User: How can a small protein grip a surface where arginines lie among hydrophobic side chains, many of them on loops? My target is the TNase-like domain of Staphylococcal nuclease domain-containing protein 1 from Schizosaccharomyces pombe.

Target: KDYSAVVSRVISTDTLEVRKDNGVECRIQLSSIRHPRPSNEKEAPYQLEAREFLRKKIIGKRVQVSLDFIRPGQNDLPAINNCTVKLSDGTNVALMVVKSGYATVIRYRMDSVDRSPIYDFLIEAEKAAQEGRKGMWSG

Starting minibinder: GLENKTLNELLRILREKKGLSDIENVSADISIPSEILDDEDFENGFTVYFYLEKMSEDGDYPEIVGGFKVKASNKEELKRKAREKIRELLQ

The predicted pose of the binder on its target:
Amino acid sequence: KDYSAVVSRVISTDTLEVRKDNGVECRIQLSSIRHPRPSNEKEAPYQLEAREFLRKKIIGKRVQVSLDFIRPGQNDLPAINNCTVKLSDGTNVALMVVKSGYATVIRYRMDSVDRSPIYDFLIEAEKAAQEGRKGMWSG
Amino acid sequence: GLENKTLNELLRILREKKGLSDIENVSADISIPSEILDDEDFENGFTVYFYLEKMSEDGDYPEIVGGFKVKASNKEELKRKAREKIRELLQ
């Protein structure tokens, strides 16, 4: 179920808030990627840089959102919708941030685990970003 | 004592004690570290969710195995409440 929305907030390179035309705001995650982690010594200094990289490119823009899978919540913690987000020009936002070295790709051992529909492209983009020493890989 | 530990130190201790792969915060710009956030982002108050994650035994993907939430109106209140909550979980 795809919908159109405006990016109202960039929390990190893996988490956005979007506002639908009816005024409802949704917090979503970009499927199969993770923002640079503050607790990871190699990635800690890039969290702000990564968020600003993404925010400058997408804040206030209209995007197409597709639900890929849901990470179930616990007790009073809400479930987390994992989505593919595309700009009007067709740019896949997750792919853009991974290519730039501002997100990592989750590794799954089993093919049956739900993941981004472009998972294999994300893996290759991360490898290329690492080899090119992009973003958090530059240090 | 745990009373003198920073939020980041407490998150590290919690992660280690519970065997977690990560502690993920998906509800605000204020996942730790807090220096990423503008103070104006707090003007209306907010709820921050901390998701405790463990890598699944059937694969290398994160599964949510627990968590907690914190309601706060500013960065310092968030840090204080989060530290209190983590200390409770470590008891």
């Amino acid at each position: 179920k795809d919908y159109s929305a405006v990016v109202s907030r960039v929390i990190s390179t893996d988490t956005l808030e979007v506002r639908k035309d009816n005024g409802v705001e949704c917090r979503i995650q970009l499927s199969s990627i993770r923002h640079p982690r503050p607790s990871n010594e190699k990635e800690a200094p890039y969290q702000l840089e990564a968020r600003e990289f993404l925010r400058k490119k997408i804040i206030g823009k209209r995007v197409q959102v597709s639900l890929d899978f849901i990470r179930p919540g616990q007790n009073d913690l809400p479930a987390i919708n994992n989505c593919t987000v595309k700009l009007s020009d067709g740019t896949n936002v997750a792919l853009m941030v991974v290519k730039s070295g501002y997100a990592t790709v989750i590794r799954y051992r089993m093919d049956s685990v739900d993941r981004s529909p472009i998972y294999d492209f994300l893996i290759e983009a991360e490898k290329a970003a690492q080899e090119g020493r992009k973003g958090m890989w530059s240090g | 004592g745990l009373e003198n530990k920073t939020l980041n130190e407490l998150l590290r201790i919690l992660r280690e004690k519970k065997g977690l792969s990560d502690i993920e915060n998906v509800s605000a710009d204020i996942s730790i570290p807090s220096e990423i956030l503008d103070d104006e982002d707090f003007e209306n108050g907010f709820t921050v969710y901390f998701y405790l994650e463990k890598m699944s035994e059937d694969g290398d993907y994160p599964e949510i195995v627990g968590g907690f939430k914190v309601k706060a109106s500013n960065k310092e209140e968030l840090k204080r409440k989060a530290r209190e909550k983590i200390r409770e979980l470590l008891q």

Expert: It has to cover nonpolar surface without stripping water from charges that then find no partner. All structures and outcomes here are computed rather than measured.

User: Would Tyr49→Arg + Tyr61→Val leave the binder holding the target any differently from the starting design?

Expert: Yes, probably more weakly, by prediction. Tyr49, on the binder's second strand, rests against target Leu77 and Pro78, while Tyr61, in a loop, meets target Tyr108 and Val113. The variant has no reliable placement. Losing aromatic packing may be why, but neither swap can be singled out.

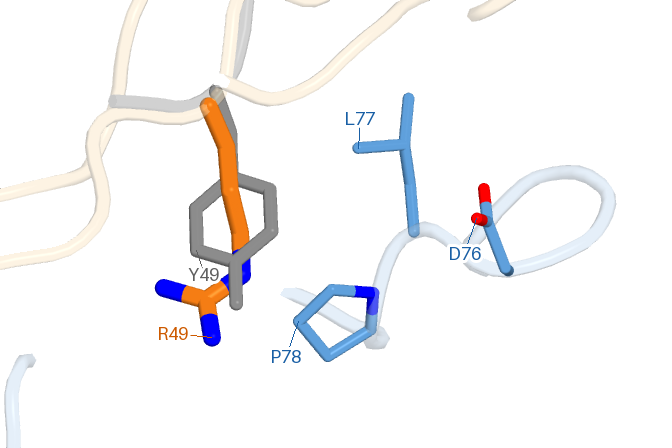
Tyr49→Arg, with the old side chain gray, the new one orange, and target Asp76, Leu77 and Pro78 blue. In every panel, a dashed line is a polar contact in that particular model; the description keeps to bonds found in a majority of the models.

User: In what direction, if any, would Asp29→Phe + Asp60→Ser move binding?

Expert: Predicted binding stays put. Asp29 only grazes target Arg51, whereas phenylalanine lies against target Arg37. Ser60 meets target Met110, giving up aspartate's packing with target Arg107 and salt bridge to Arg109. The binder shifts, and gains and losses may cancel.

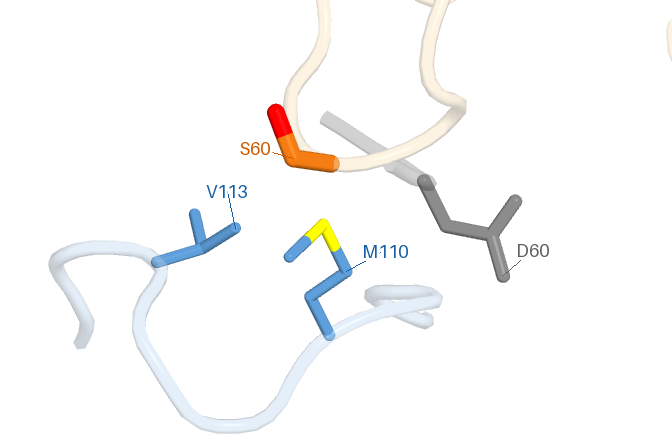
Asp60→Ser near target Met110 and Val113, with the old binder overlaid on the new pose.

User: Is it true that Ile32→Met would leave binding unaffected?

Expert: Yes, essentially unaffected in the model. Ile32, in a binder loop, has no lasting partner, while methionine reaches target Gln47 and Arg51 on a helix. The added contact brings no evident benefit, so the starting design stays.

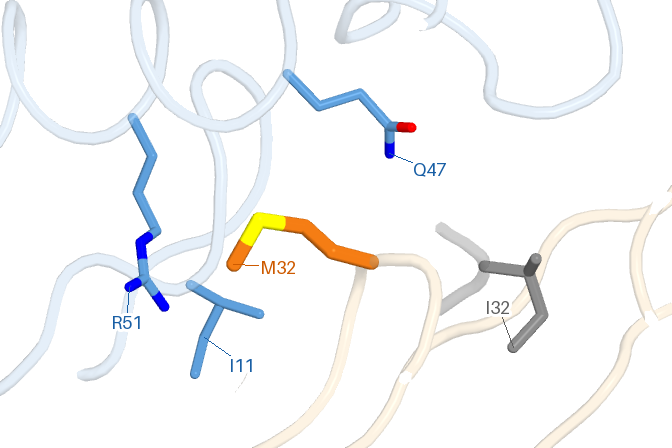
Ile32→Met near target Ile11, Gln47 and Arg51, with the binders overlaid.

User: Is Phe50→Ile harmful or helpful?

Expert: Helpful, the predictions suggest, and this variant becomes the best design so far. Both side chains, on the second strand, scarcely reach target Leu77. The binder shifts, however, bringing its Phe46 against target Arg9 and giving its Thr47 a backbone hydrogen bond to target Arg27. Isoleucine suits strands and may help indirectly, by changing how this one sits.

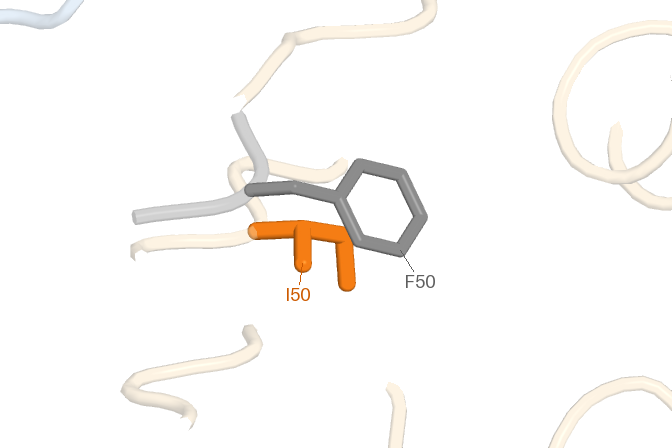
Phe50→Ile, with no target residue near enough to draw.

User: Would Tyr51→Arg make it bind any differently from the best design so far?

Expert: Yes, far more weakly, by prediction. Binder Tyr51 nestles against target Leu77 and Ile80 and hydrogen-bonds to the backbone of Pro78. With arginine, no dependable pose emerges. A flexible, charged side chain is presumably a poor substitute for a ring on this nonpolar patch.

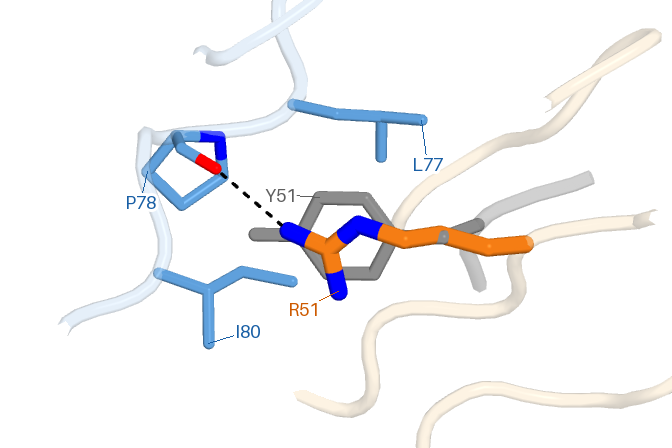
Tyr51→Arg beside target Leu77, Pro78 and Ile80.

User: Which way, if any, would Ile36→Leu + Glu53→Thr move binding?

Expert: Sharply downward in the model. Binder Ile36 packs against target Arg51 and makes a backbone hydrogen bond to it, while binder Glu53 forms salt bridges with target Arg34 and Arg71. The variant cannot be placed confidently. Losing the charge seems the likelier cause, though the swaps are not separated.

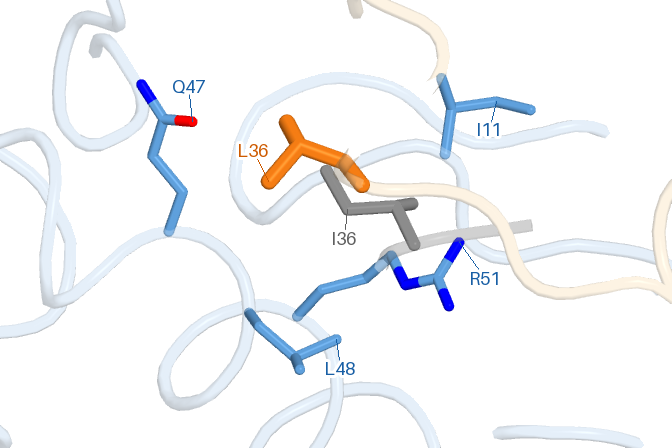
Ile36→Leu among target Ile11, Gln47, Leu48 and Arg51.

User: Is it true that Ile36→Glu would leave binding unchanged?

Expert: No, binding is expected to drop. Glutamate might seem a natural partner for target Arg51, yet it loses isoleucine's contacts there and finds no steady replacement. The binder moves, and its Phe46 and Tyr49 leave target Arg9 and Arg27, respectively. Nonpolar packing along the arginine may matter more here than opposite charge.

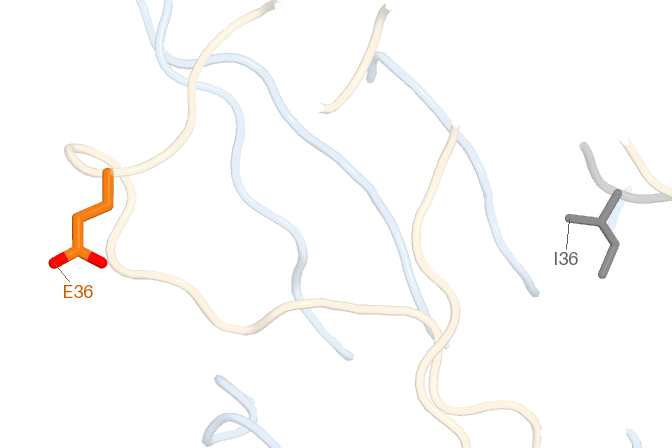
Ile36→Glu with the binders overlaid and no target residue near enough to draw.

User: Is Phe46→Leu + Tyr61→Lys harmful or helpful?

Expert: Harmful, going by the predictions. The ring of binder Phe46 lies against target Arg9, whereas leucine only brushes target Arg9 and Arg27. Lys61 keeps tyrosine's contact with target Val113 as the binder shifts. Aromatic rings pair well with arginine, so Phe46 may be the costlier loss, though this variant alone cannot establish that.

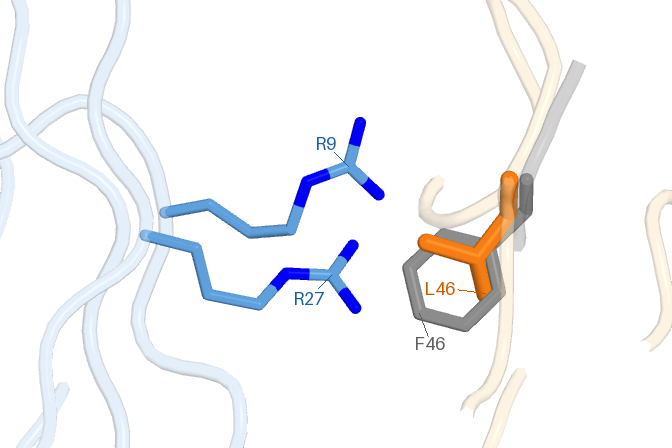
Phe46→Leu beside target Arg9 and Arg27.

User: Would Arg12→Leu + Ser31→Phe make it bind any differently?

Expert: No, essentially no differently, as modelled. On the binder's first helix, Leu12 settles against target Ser39, which arginine hardly reaches. Phe31 trades serine's hydrogen bond to target His35 for packing against His35 and Arg37. The binder repositions, apparently exchanging contacts of similar worth.

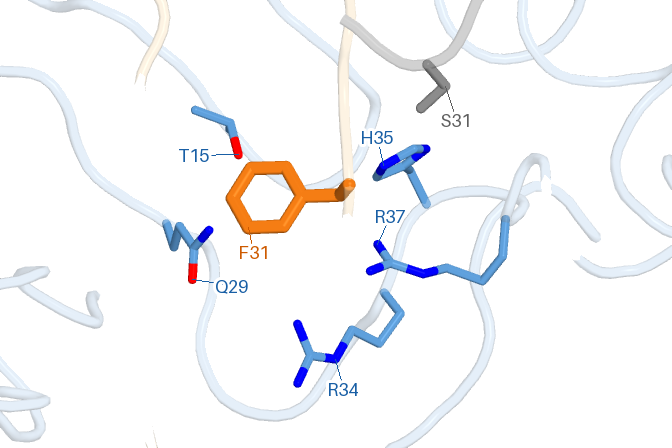
Ser31→Phe near target His35 and Arg37, with the binders overlaid.

User: In what direction, if any, would Tyr61→Lys alone move binding?

Expert: In neither; computed binding holds level. Lysine only skims target Val113, where tyrosine packs, and the shifted binder gains contacts through its first helix while losing some along its second strand. This suggests that the earlier paired loss comes from Phe46→Leu, alone or in combination.

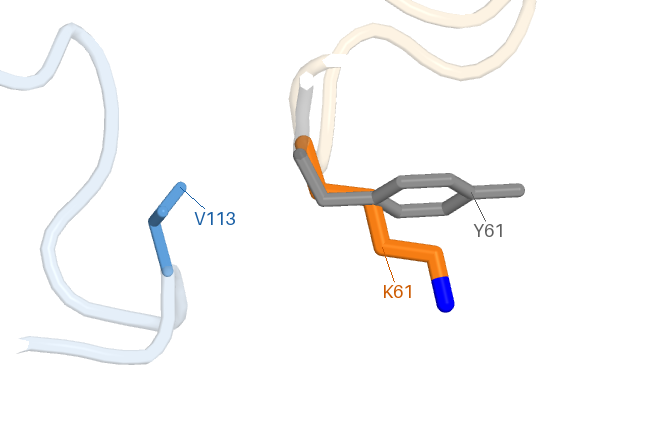
Tyr61→Lys near target Val113, with the binders overlaid.

User: Is it true that Phe68→Leu would leave binding unaffected?

Expert: No, predicted binding falls. Either side chain, on the third strand, makes only glancing contact with target Leu77, so direct contacts do not explain it. The binder shifts, losing the packing of its Ile36 against target Arg51 and its Tyr49 against target Arg27. Phe68 may support the fold that positions them.

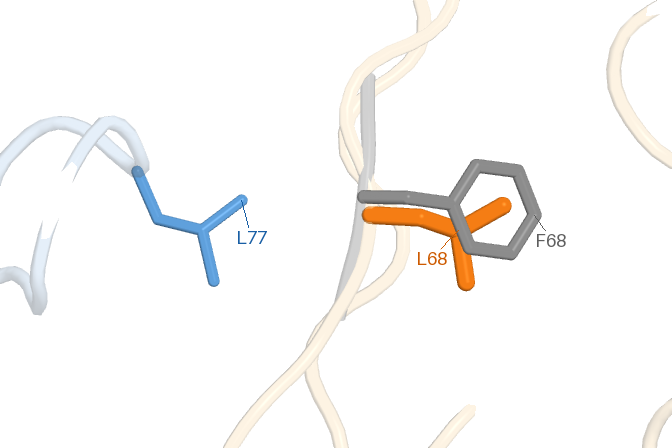
Phe68→Leu near target Leu77.

User: Is Asp60→Ser + Pro62→Ile harmful or helpful?

Expert: Helpful, by prediction, and both swaps join Ile50 in the best design so far. Ser60 exchanges aspartate's contact with target Met110 for a backbone hydrogen bond to target Ser112. Ile62 keeps proline's contact with target Ile106 and adds Tyr108. Binder Gly59 gains backbone-to-backbone hydrogen bonds with target Arg109 and Met110, although binder Tyr61 leaves target Val113. The two loops may fit together better, but neither swap earns the credit alone.

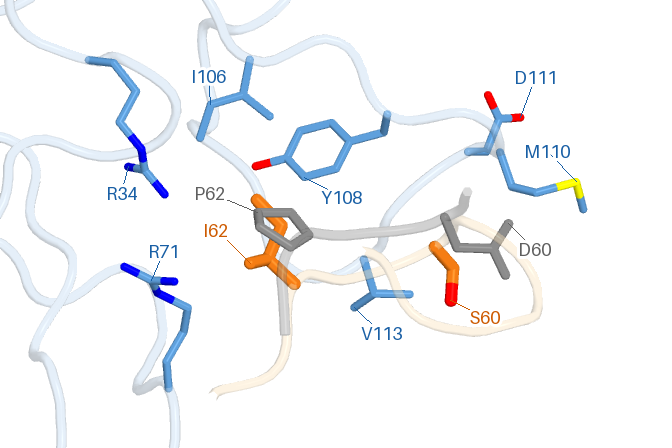
Asp60→Ser + Pro62→Ile near target Ile106, Tyr108, Met110 and Val113.

User: Would Asn25→Asp bind any differently from that design?

Expert: No, about equally in the model. Asn25, in a binder loop, sits at the fringe of target Arg37 and Arg107. Aspartate hydrogen-bonds to target Gln29 but approaches target Asp14, whose like charge may offset the gain.

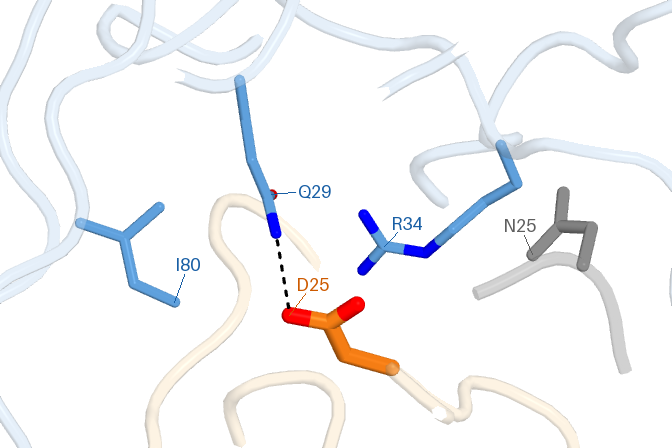
Asn25→Asp near target Gln29, Arg34 and Ile80, with the binders overlaid.

User: Which way, if any, would Glu53→Met move binding?

Expert: Steeply downward, by prediction. Methionine has similar reach but cannot form glutamate's salt bridges with target Arg34 and Arg71, and no trustworthy pose results. This single swap points to the negative charge as what matters.

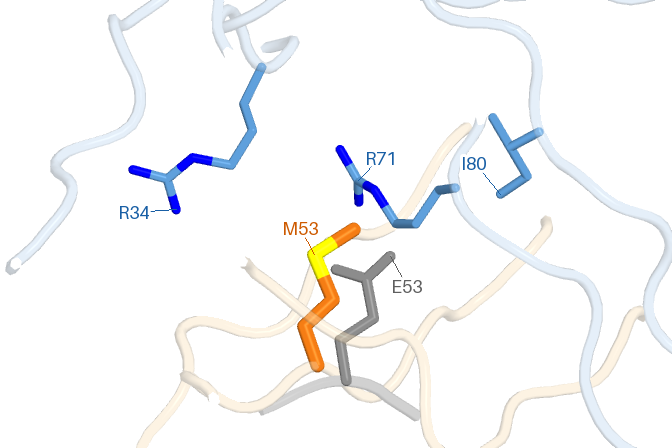
Glu53→Met beside target Arg34, Arg71 and Ile80.

User: Is it true that Ser31→Asn would leave binding unaffected?

Expert: Yes, essentially no change is expected. In the best design so far, Ser31 hydrogen-bonds to target Gln47; asparagine bonds to target Thr15 and His35 instead. This loop position seems to tolerate different partners, and serine stays.

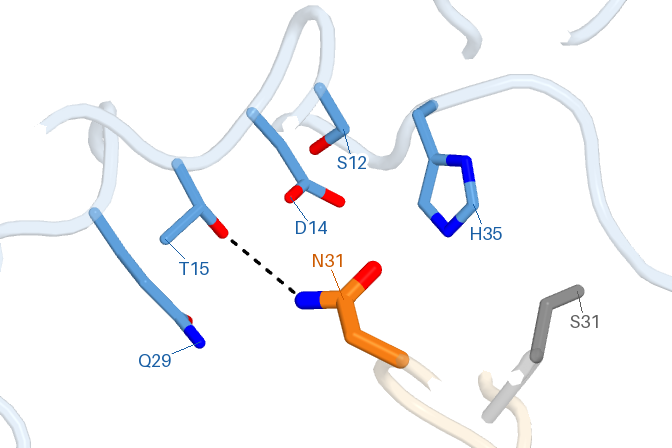
Ser31→Asn near target Thr15, Gln29 and His35, with the binders overlaid.

User: Is Glu53→Arg harmful or helpful?

Expert: Very harmful, according to the predictions. The salt bridges to target Arg34 and Arg71 are lost, and the binder has no convincing placement. Repulsion may contribute, but uncharged methionine also fares badly, so the missing carboxylate is the likely common cause.

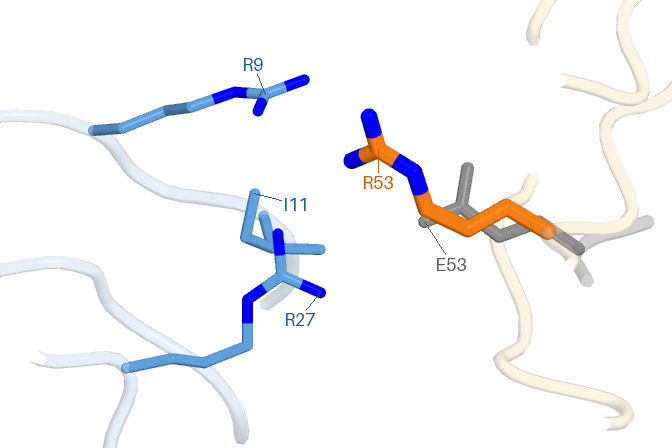
Glu53→Arg with the binders overlaid and target Arg9, Ile11 and Arg27 drawn.

User: Would Ile64→Thr make it bind any differently?

Expert: Yes, slightly more strongly, by prediction, so the swap is kept. Ile64, on the third strand, rests against target Ile80, while threonine lightly brushes target Arg71, Pro72, Gln74 and Leu77. Binder Glu53 gains packing against target Arg71, and binder Ser31 a hydrogen bond to target His35. The smaller, polar side chain may let its neighbours settle.

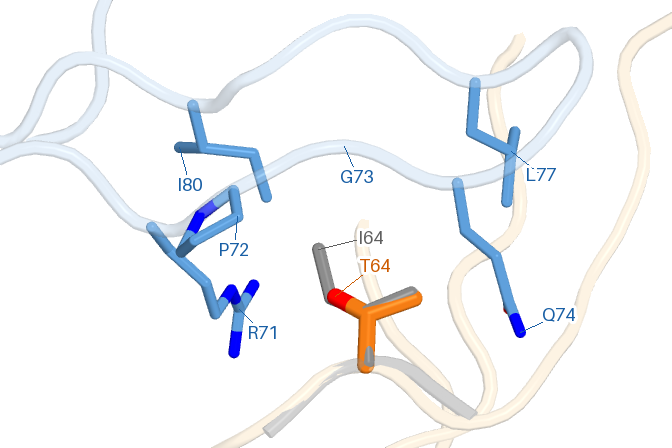
Ile64→Thr near target Arg71, Pro72, Gln74, Leu77 and Ile80.

User: Which design is best overall, and what does this target want from a binder?

Expert: The best carries Phe50→Ile + Asp60→Ser + Pro62→Ile + Ile64→Thr. It is predicted to bind far better than the start, with moderate confidence in the modelled interface.

Final design: GLENKTLNELLRILREKKGLSDIENVSADISIPSEILDDEDFENGFTVYIYLEKMSEDGSYIETVGGFKVKASNKEELKRKAREKIRELLQ

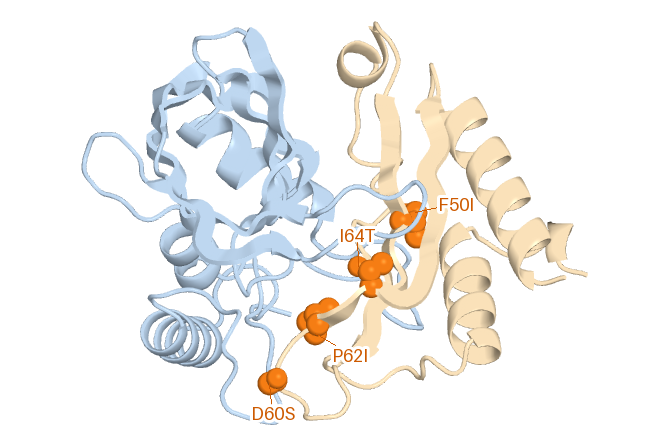
The final complex, with the target pale blue, the binder pale orange and the changed side chains as orange spheres.

The predictions favor an interface built around the binder's second strand. Glu53 supplies a negative charge for target Arg34 and Arg71, and Tyr51 a ring for target Leu77 and Ile80. Less certainly, they favor aromatics at binder position 46, against target Arg9, and position 49, against target Arg27, Leu77 and Pro78.

Around that strand, they favor nonpolar Ile36 against target Arg51, and small, polar Ser60 together with hydrophobic Ile62 along the target loop from Ile106 to Ser112. Binder Ile50, Phe68 and, slightly, Thr64 are preferred despite little direct contact, while the swaps at binder positions 25, 31 and 32 make little difference.

They weigh against removing the charge of binder Glu53, replacing its Tyr51 with arginine, shrinking its Phe68 to leucine or putting glutamate at position 36. Some of this target's arginines appear to want an acid, and others a nonpolar surface to lie against.